# Fitting a helical minibinder to DNA polymerase III subunit chi

A surface that mixes aromatic rings, acidic side chains and exposed loop backbone asks a binder to cover nonpolar groups while giving polar ones a partner in place of water. This was the problem posed by DNA polymerase III subunit chi from Gammaproteobacteria. All structures and binding effects here were computational predictions, with no experimental measurement behind them.

Target sequence: MEITFYVLAADAPLSARLNTACRLVDKAWQQNRKVLVQAGGRAEAEAVDELLWSFRAESFIPHHLVGDGPTPPPPVRIGWEDSLPGDSRDILINLGAGIPAGFERFQRVIEIVAGTDAEREQARDHWREYRRLGYAVQAHELKG

Starting minibinder: GIKNKKLLEIMELAKEEYRFHKKNGPGSKPPEEVKYAEETIKEALSEDPDEEDLEAAERALEVALEMFRAMGFDTSKWERILEKVREELRRRR

Predicted structure:
């Protein structure tokens, strides 16, 4: 399992946090990967759902909120509840305050160090916790 | 990405219709804005977009149609639009 932290510059606009999540979803989908975005709450999940429609005009990324779409589910889902969908096992993008239970079954876990000071510190708390649990973690700095 | 503005408008209209039907049900009347989609594709093609734009539009429309079909939404307009893009690509080869 891979754990990757994307670190945005301290002066990045607050909007860069969710925009970066959307760009990472897009990259993963173009590589034929499935993505679960775990939001910190319903409002954030709805914001990601909305932003995925608009962040890139020519892009059609098949996506729905968890529980909201067709069967079989689309390759990209956005959830906010503590229980992760049991059939999601590929890429987890975690936007929430905690590390979600069941993260261990994913092939890749992605964290983003961006947003408000509180959101950046939450991601740093996750970095420390993954290391305390014995996982190897990688960081990539994003300019811009 | 797509440079032709009218092809980008086609993508936006497809997203608008999908979201409308998701909110209002598969048998609902299409939004007024999407009535222009078949005129817009004709205008886009008359501007002679490059092959990269047309190929990108083709791929995006194919995904849109899969999404419409998965939800049981009417696909007929978007199938006609995709066919116009495919005819133009074939004409250039």
């Amino acid at each position: 399992m891979e754990i990757t932290f994307y670190v945005l510059a301290a002066d990045a606009p607050l909007s860069a946090r969710l925009n970066t999540a959307c760009r990472l979803v897009d990259k993963a989908w173009q590589q034929n990967r499935k993505v679960l975005v775990q939001a910190g709450g319903r409002a954030e999940a709805e914001a990601v759902d909305e932003l995925l429609w608009s962040f890139r005009a020519e892009s059609f990324i098949p996506h729905h909120l968890v529980g909201d779409g067709p069967t079989p589910p689309p390759p990209v889902r956005i959830g906010w509840e503590d229980s992760l969908p049991g059939d999601s096992r590929d890429i987890l993008i975690n936007l929430g305050a905690g590390i979600p239970a069941g993260f261990e079954r994913f092939q890749r876990v992605i964290e983003i160090v961006a947003g408000t000071d509180a959101e950046r510190e939450q991601a740093r708390d996750h970095w420390r916790e993954y290391r305390r649990l014995g996982y190897a973690v990688q960081a990539h700095e994003l300019k811009g | 990405g797509i440079k032709n503005k009218k092809l980008l408008e086609i993508m936006e209209l497809a997203k608008e219709e999908y979201r409308f039907h998701k909110k209002n049900g598969p048998g609902s009347k299409p939004p007024e804005e999407v009535k222009y989609a078949e005129e817009t594709i004709k205008e886009a093609l008359s501007e002679d977009p490059d092959e990269e734009d047309l190929e990108a539009a083709e791929r995006a429309l194919e995904v849109a149609l899969e999404m419409f079909r998965a939800m049981g939404f009417d696909t007929s307009k978007w199938e006609r639009i995709l066919e116009k893009v495919r005819e133009e690509l074939r004409r250039r080869r």

Helices 1 and 3 of the 93-residue binder faced the target's W53, its loop from R56 to P62, and H64 on a neighbouring strand. Each trial altered the running best, initially the starting design, and was compared with it. All replacements were in the binder.

## The faces of helices 1 and 3

Trial 1 combined M11R, Y18P and R19I in helix 1 with A70E in helix 3, and the modelled interaction became much weaker. No reliable pose emerged. The original residues had touched the target's F60, W53, H64 and P70, and binder R19 had paired with target E50. Proline could also have disrupted the helix, but no single cause was isolated.

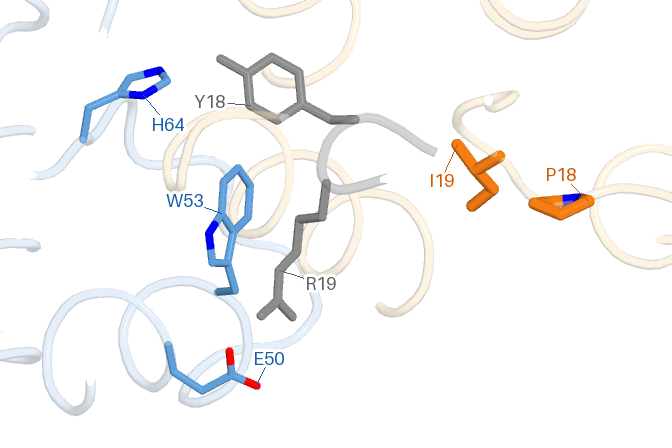
Y18P and R19I, laid onto the earlier pose near target E50, W53 and H64, with old side chains gray, new ones orange and target residues blue. The close-ups each come from a single predicted structure, whose polar contacts are dashed; only those that persist from model to model count as bonds in the text.

With L8Y, R19K, K22H and M71W, trial 2 gave a far weaker modelled interaction. Binder residue 8 shifted from target E58 to A57, and K19 preserved arginine's contacts. H22 traded a salt bridge with target D68 for hydrogen bonds to it and lost one to H64, while W71 added contact with target G69. Retaining many contacts evidently did not ensure a good fit.

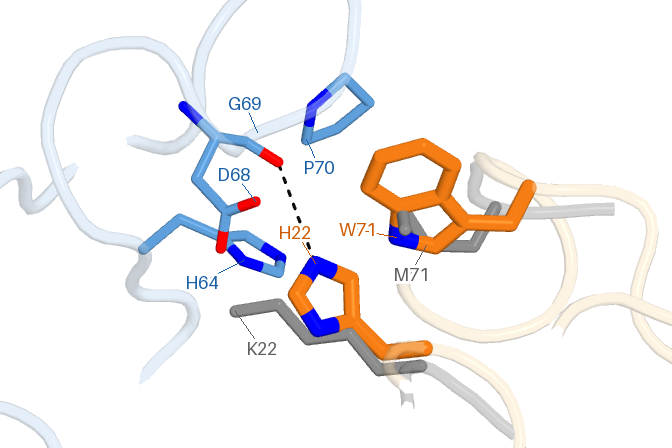
M71W and K22H beside target H64, D68, G69 and P70.

Trial 3 made only A14R, in helix 1, and sharply weakened the modelled interaction, leaving no dependable pose. Alanine's methyl group had rested against target F60, where a long, charged side chain probably had no room.

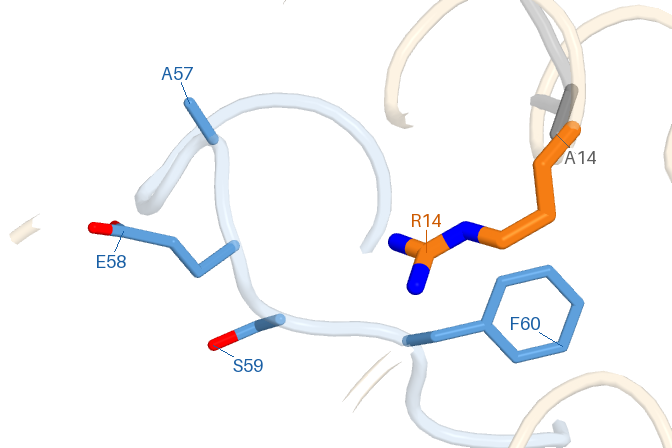
A14R beside target A57, E58, S59 and F60.

M71T, in trial 4, made the modelled interaction much weaker. Methionine had reached from helix 3 to the target's H64 and P70; threonine made no lasting contact, and binder V63 also lost touch with target F60. The site seemed to need methionine's flexible, nonpolar reach.

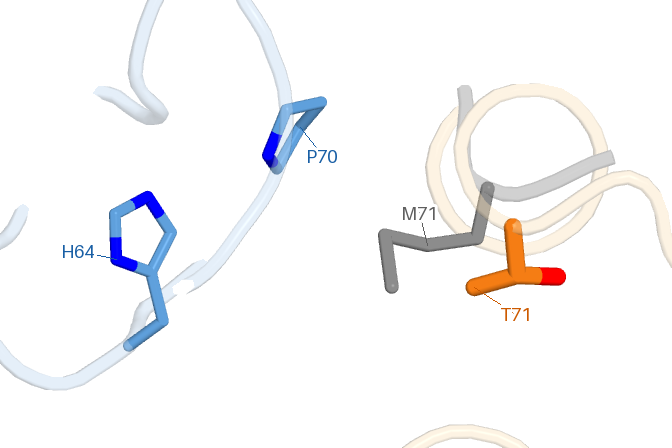
M71T near target H64 and P70.

## Around the target's E58 and F60

Trial 5 introduced K5E, M11I, A60T and F68M, and the modelled interaction grew stronger. Binder residue 11 moved from target F60 to E58. Where alanine had only grazed the loop, binder T60 hydrogen-bonded to the E58 backbone and lay against F60, which binder Y18 now also reached. Binder residues 5 and 68 made no steady target contact, and some packing was lost elsewhere. The credit could not be divided, and all four replacements entered the running best.

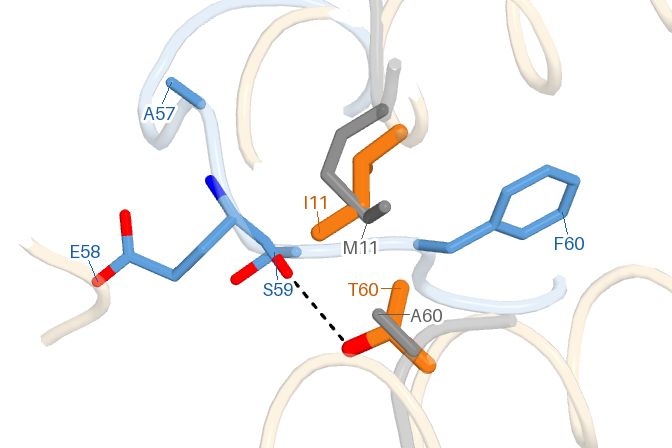
M11I and A60T beside target A57, E58, S59 and F60.

After I2E, Y18R, V63I and M67D in trial 6, the modelled interaction was far weaker. Binder E2 lost contact with target E58, possibly through charge repulsion. R18 still hydrogen-bonded to target H64 but no longer packed against it, and I63 kept valine's partners. D67 placed a carboxylate against the target's nonpolar F60 and P62, a plausible cost of shedding water.

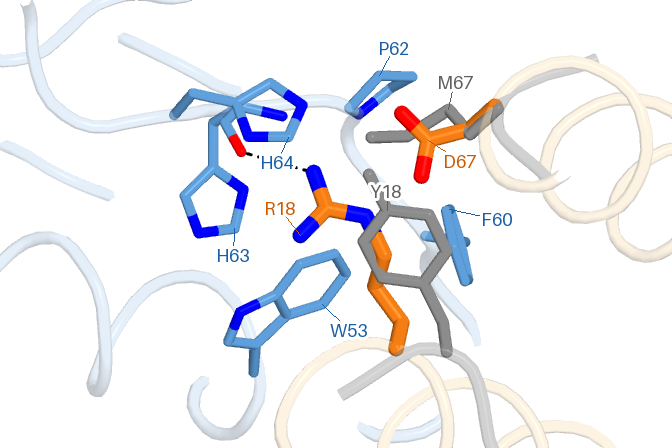
Y18R and M67D among target W53, F60, P62, H63 and H64.

Trial 7 paired R19E with A64L and greatly weakened the modelled interaction. No trustworthy pose remained. Glutamate would have faced target E50, arginine's former salt-bridge partner, while leucine may have crowded target F60. Either could have been responsible.

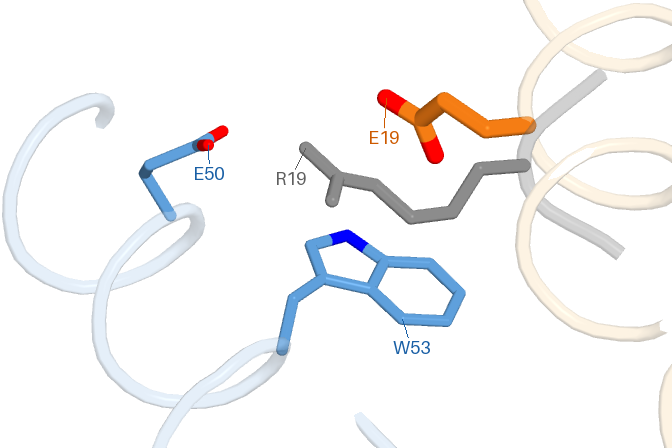
R19E near target E50 and W53.

## The loop backbone beside W53

K15S and A64E, in trial 8, left the modelled interaction much weaker and the pose unresolved. Binder K15 had lain across the target's W53 and F60, hydrogen-bonding to the backbone of W53, R56, A57 and S59. Serine was presumably too short for this, and glutamate would have brought a charge against F60.

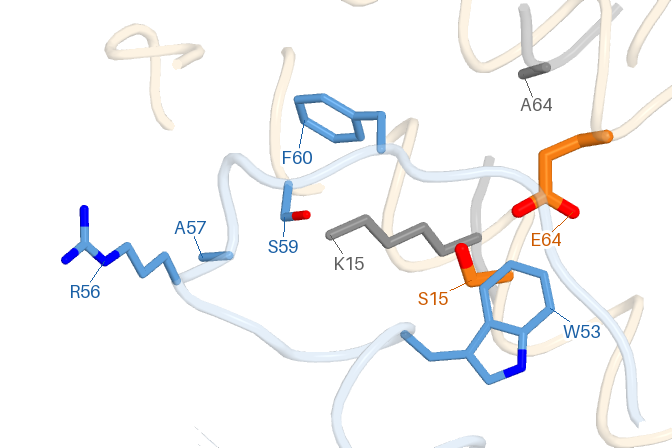
K15S and A64E beside target W53, R56, A57, S59 and F60.

Trial 9 tested K15R alone, and the modelled interaction weakened. Arginine kept the aromatic packing and most backbone hydrogen bonds but missed target R56, and binder T60 lost its bond to target E58. Lysine's compact ammonium group apparently fitted the cluster of carbonyl oxygens better than a broad, flat guanidinium of the same charge.

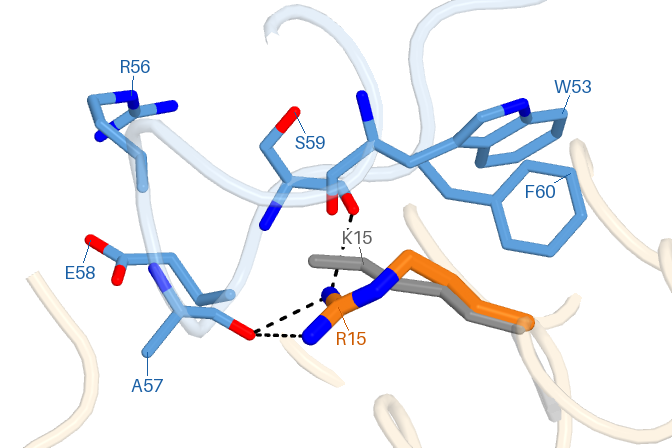
K15R beside target W53, R56, A57, E58, S59 and F60.

## Between the target's H64 and D68

In trial 10, K22G weakened the modelled interaction severely, and no reliable pose was found. Lysine had packed against and hydrogen-bonded to target H64 while pairing with D68. Glycine offered no side chain for either and may also have loosened helix 1.

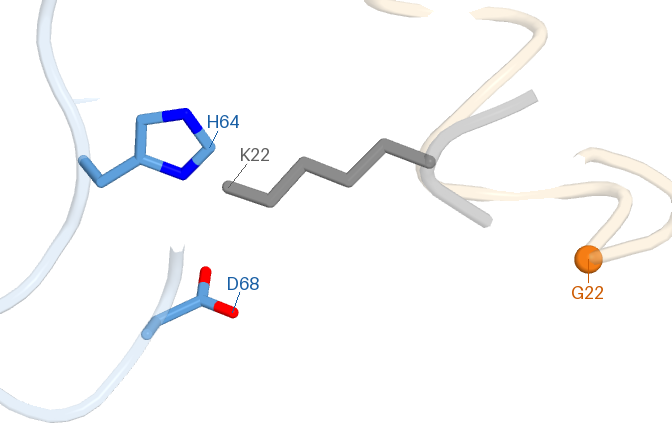
K22G, laid onto the earlier pose, near target H64 and D68.

The modelled interaction was far weaker with K22E in trial 11. Glutamate kept both kinds of contact with target H64 but lost the salt bridge to D68, and binder Y18 and M71 came away from H64. Repulsion from D68 may have unsettled the whole patch.

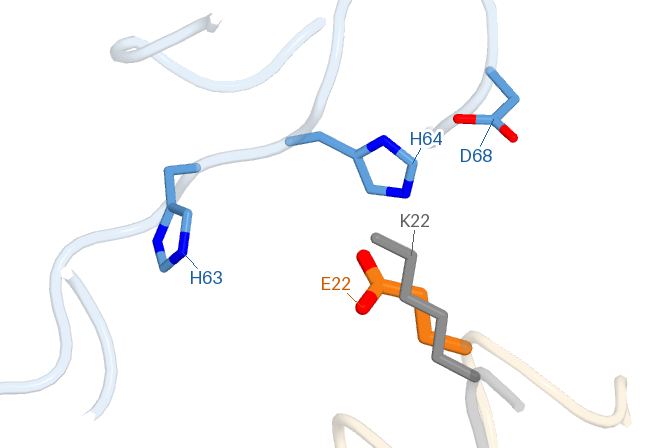
K22E near target H63, H64 and D68.

## The binder's N-terminus and the target's E50–F60 stretch

Trial 12 combined G1L, I11T, R19Y and A64G, giving a much weaker modelled interaction with no dependable pose. Tyrosine could not reproduce arginine's salt bridge to target E50, and threonine and glycine offered less nonpolar surface to target E58 and F60. Their shares, and that of the terminal leucine, remained unknown.

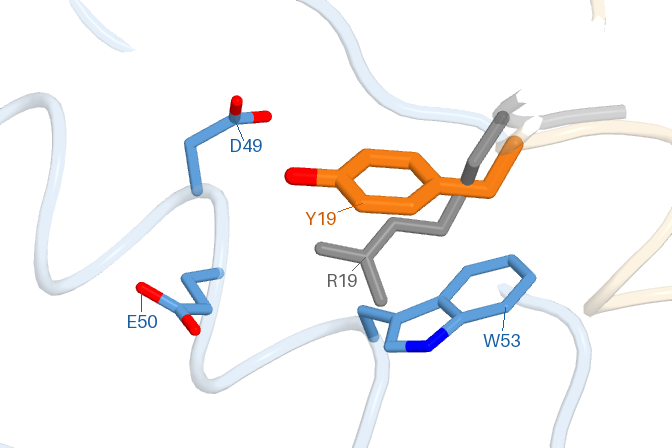
R19Y near target D49, E50 and W53.

L8Y by itself, in trial 13, made the modelled interaction far weaker. Leucine had touched target A57 and E58, whereas tyrosine touched only A57. Binder I2 gained a backbone hydrogen bond to E58, but K15 lost its bond to target R56. The larger ring may have shifted helix 1 against the loop, and could have contributed in trial 2 as well.

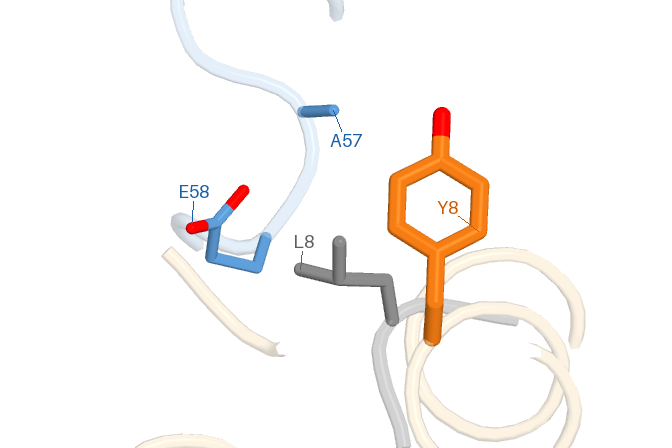
L8Y beside target A57 and E58.

Trial 14 brought G1S and A57L, and a stronger modelled interaction followed. Binder residue 1 still only brushed target E58, binder residue 57 in helix 3 made no steady target contact, and binder T60 lost its hydrogen bond to E58. The contacts did not explain the gain. Both replacements joined the running best.

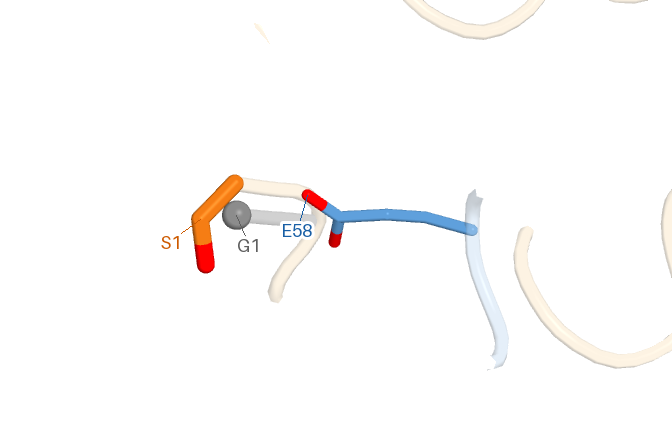
G1S near target E58.

With K15Y in trial 15, the modelled interaction weakened drastically and no credible pose remained. A rigid ring with one hydroxyl probably could not replace lysine's hydrogen bonds to the target's loop backbone, despite the aromatic neighbours.

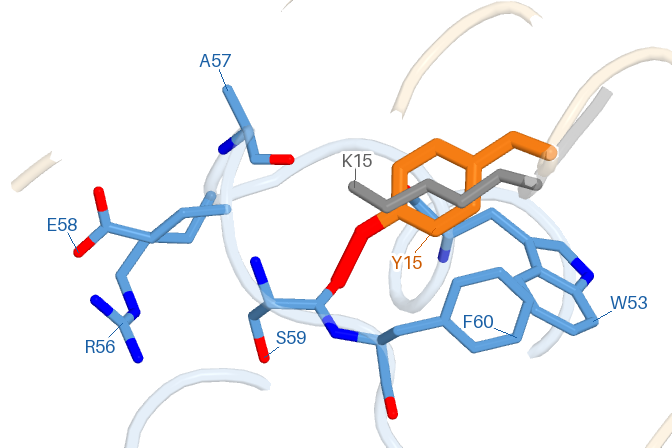
K15Y beside target W53, R56, A57, E58, S59 and F60.

Trial 16 joined K15L to M71A, and the modelled interaction was much weaker, with the pose undetermined. Leucine had no side-chain donor for the target's carbonyls, and alanine was probably too short to reach the target's H64, G69 and P70.

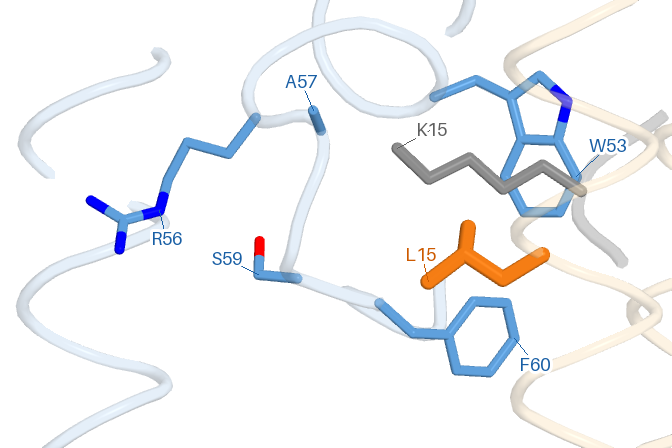
K15L beside target W53, R56, A57, S59 and F60.

## Helix 1, its adjoining loop and helix 3

K22F, in trial 17, left the modelled interaction about the same. Phenylalanine lay against target H64 and D68, giving up the salt bridge. Binder M71 lost contact with H64, while binder T60 regained its bond to target E58. Packing apparently could substitute for positive charge here, but the running best kept lysine.

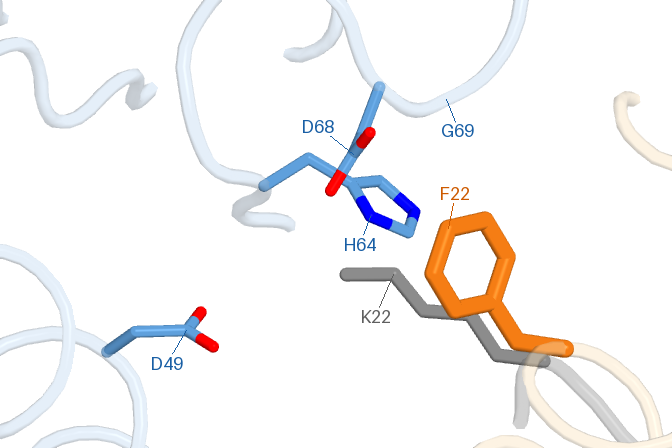
K22F among target D49, H64, D68 and G69.

Trial 18 made G27S, in the binder loop after helix 1, and strengthened the modelled interaction. Neither residue made steady contact with the target, so the interface offered no explanation; serine may have restrained the loop. The replacement was carried forward.

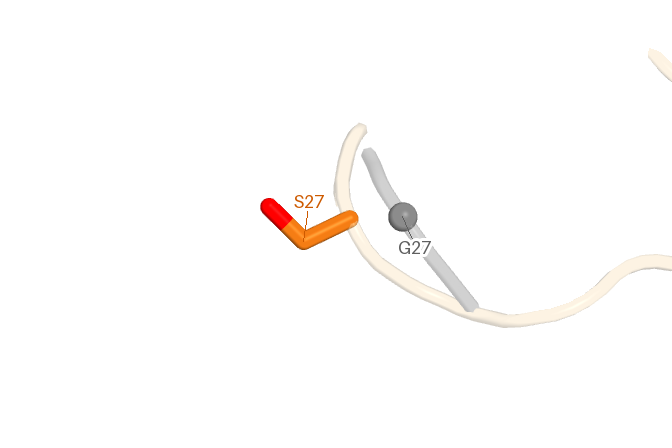
G27S, with no target residue close enough to be drawn.

A14Q, K15I, A64E and M71P, in trial 19, produced a far weaker modelled interaction and no reliable pose. The set put larger polar groups beside target F60, removed lysine's donor to the target backbone and placed proline in helix 3. Any of these could have contributed.

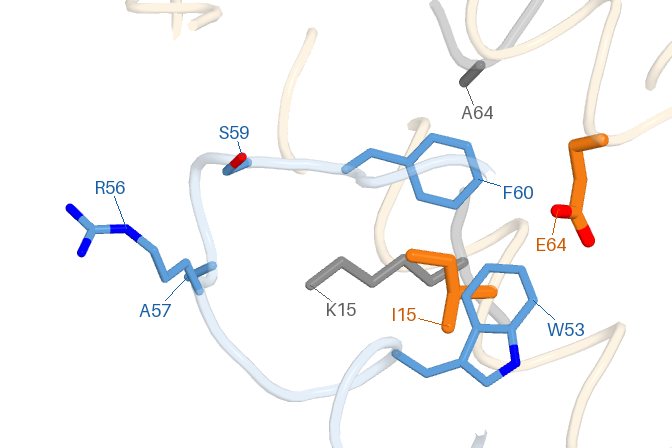
K15I and A64E beside target W53, R56, A57, S59 and F60.

## The interface as a whole

The best design came from trial 18 and carried G1S, K5E, M11I, G27S, A57L, A60T and F68M. Its modelled interaction was far stronger than the starting design's, and its interface was predicted with confidence.

Final minibinder: SIKNEKLLEIIELAKEEYRFHKKNGPSSKPPEEVKYAEETIKEALSEDPDEEDLEALERTLEVALEMMRAMGFDTSKWERILEKVREELRRRR

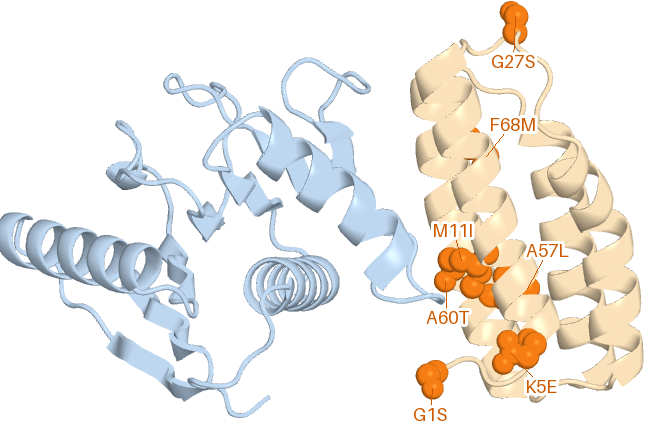
The final complex, with the target pale blue, the binder pale orange and side chains that differ from the start as orange spheres.

The predictions favored lysine at binder position 15, spanning the target's W53 and F60 to donate hydrogen bonds to the backbone; even arginine fell short. They favored leucine over tyrosine at binder position 8 and methionine's reach at 71. Binder position 22 accepted lysine or phenylalanine against target H64, but glycine and glutamate were strongly disfavored.

Small residues suited the approach to target F60, as shown directly for binder A14 and only in combined replacements for binder A64. Binder Y18 against the target's aromatic rings, R19 paired with target E50, and nonpolar I2, I11, V63, M67 and A70 completed the interface, though none was tested alone. Overall, the predictions favored preserving these contacts while varying the periphery, and avoiding bulk or buried charge at target F60, acids facing the target's carboxylates, and glycine or proline in the contacting helices.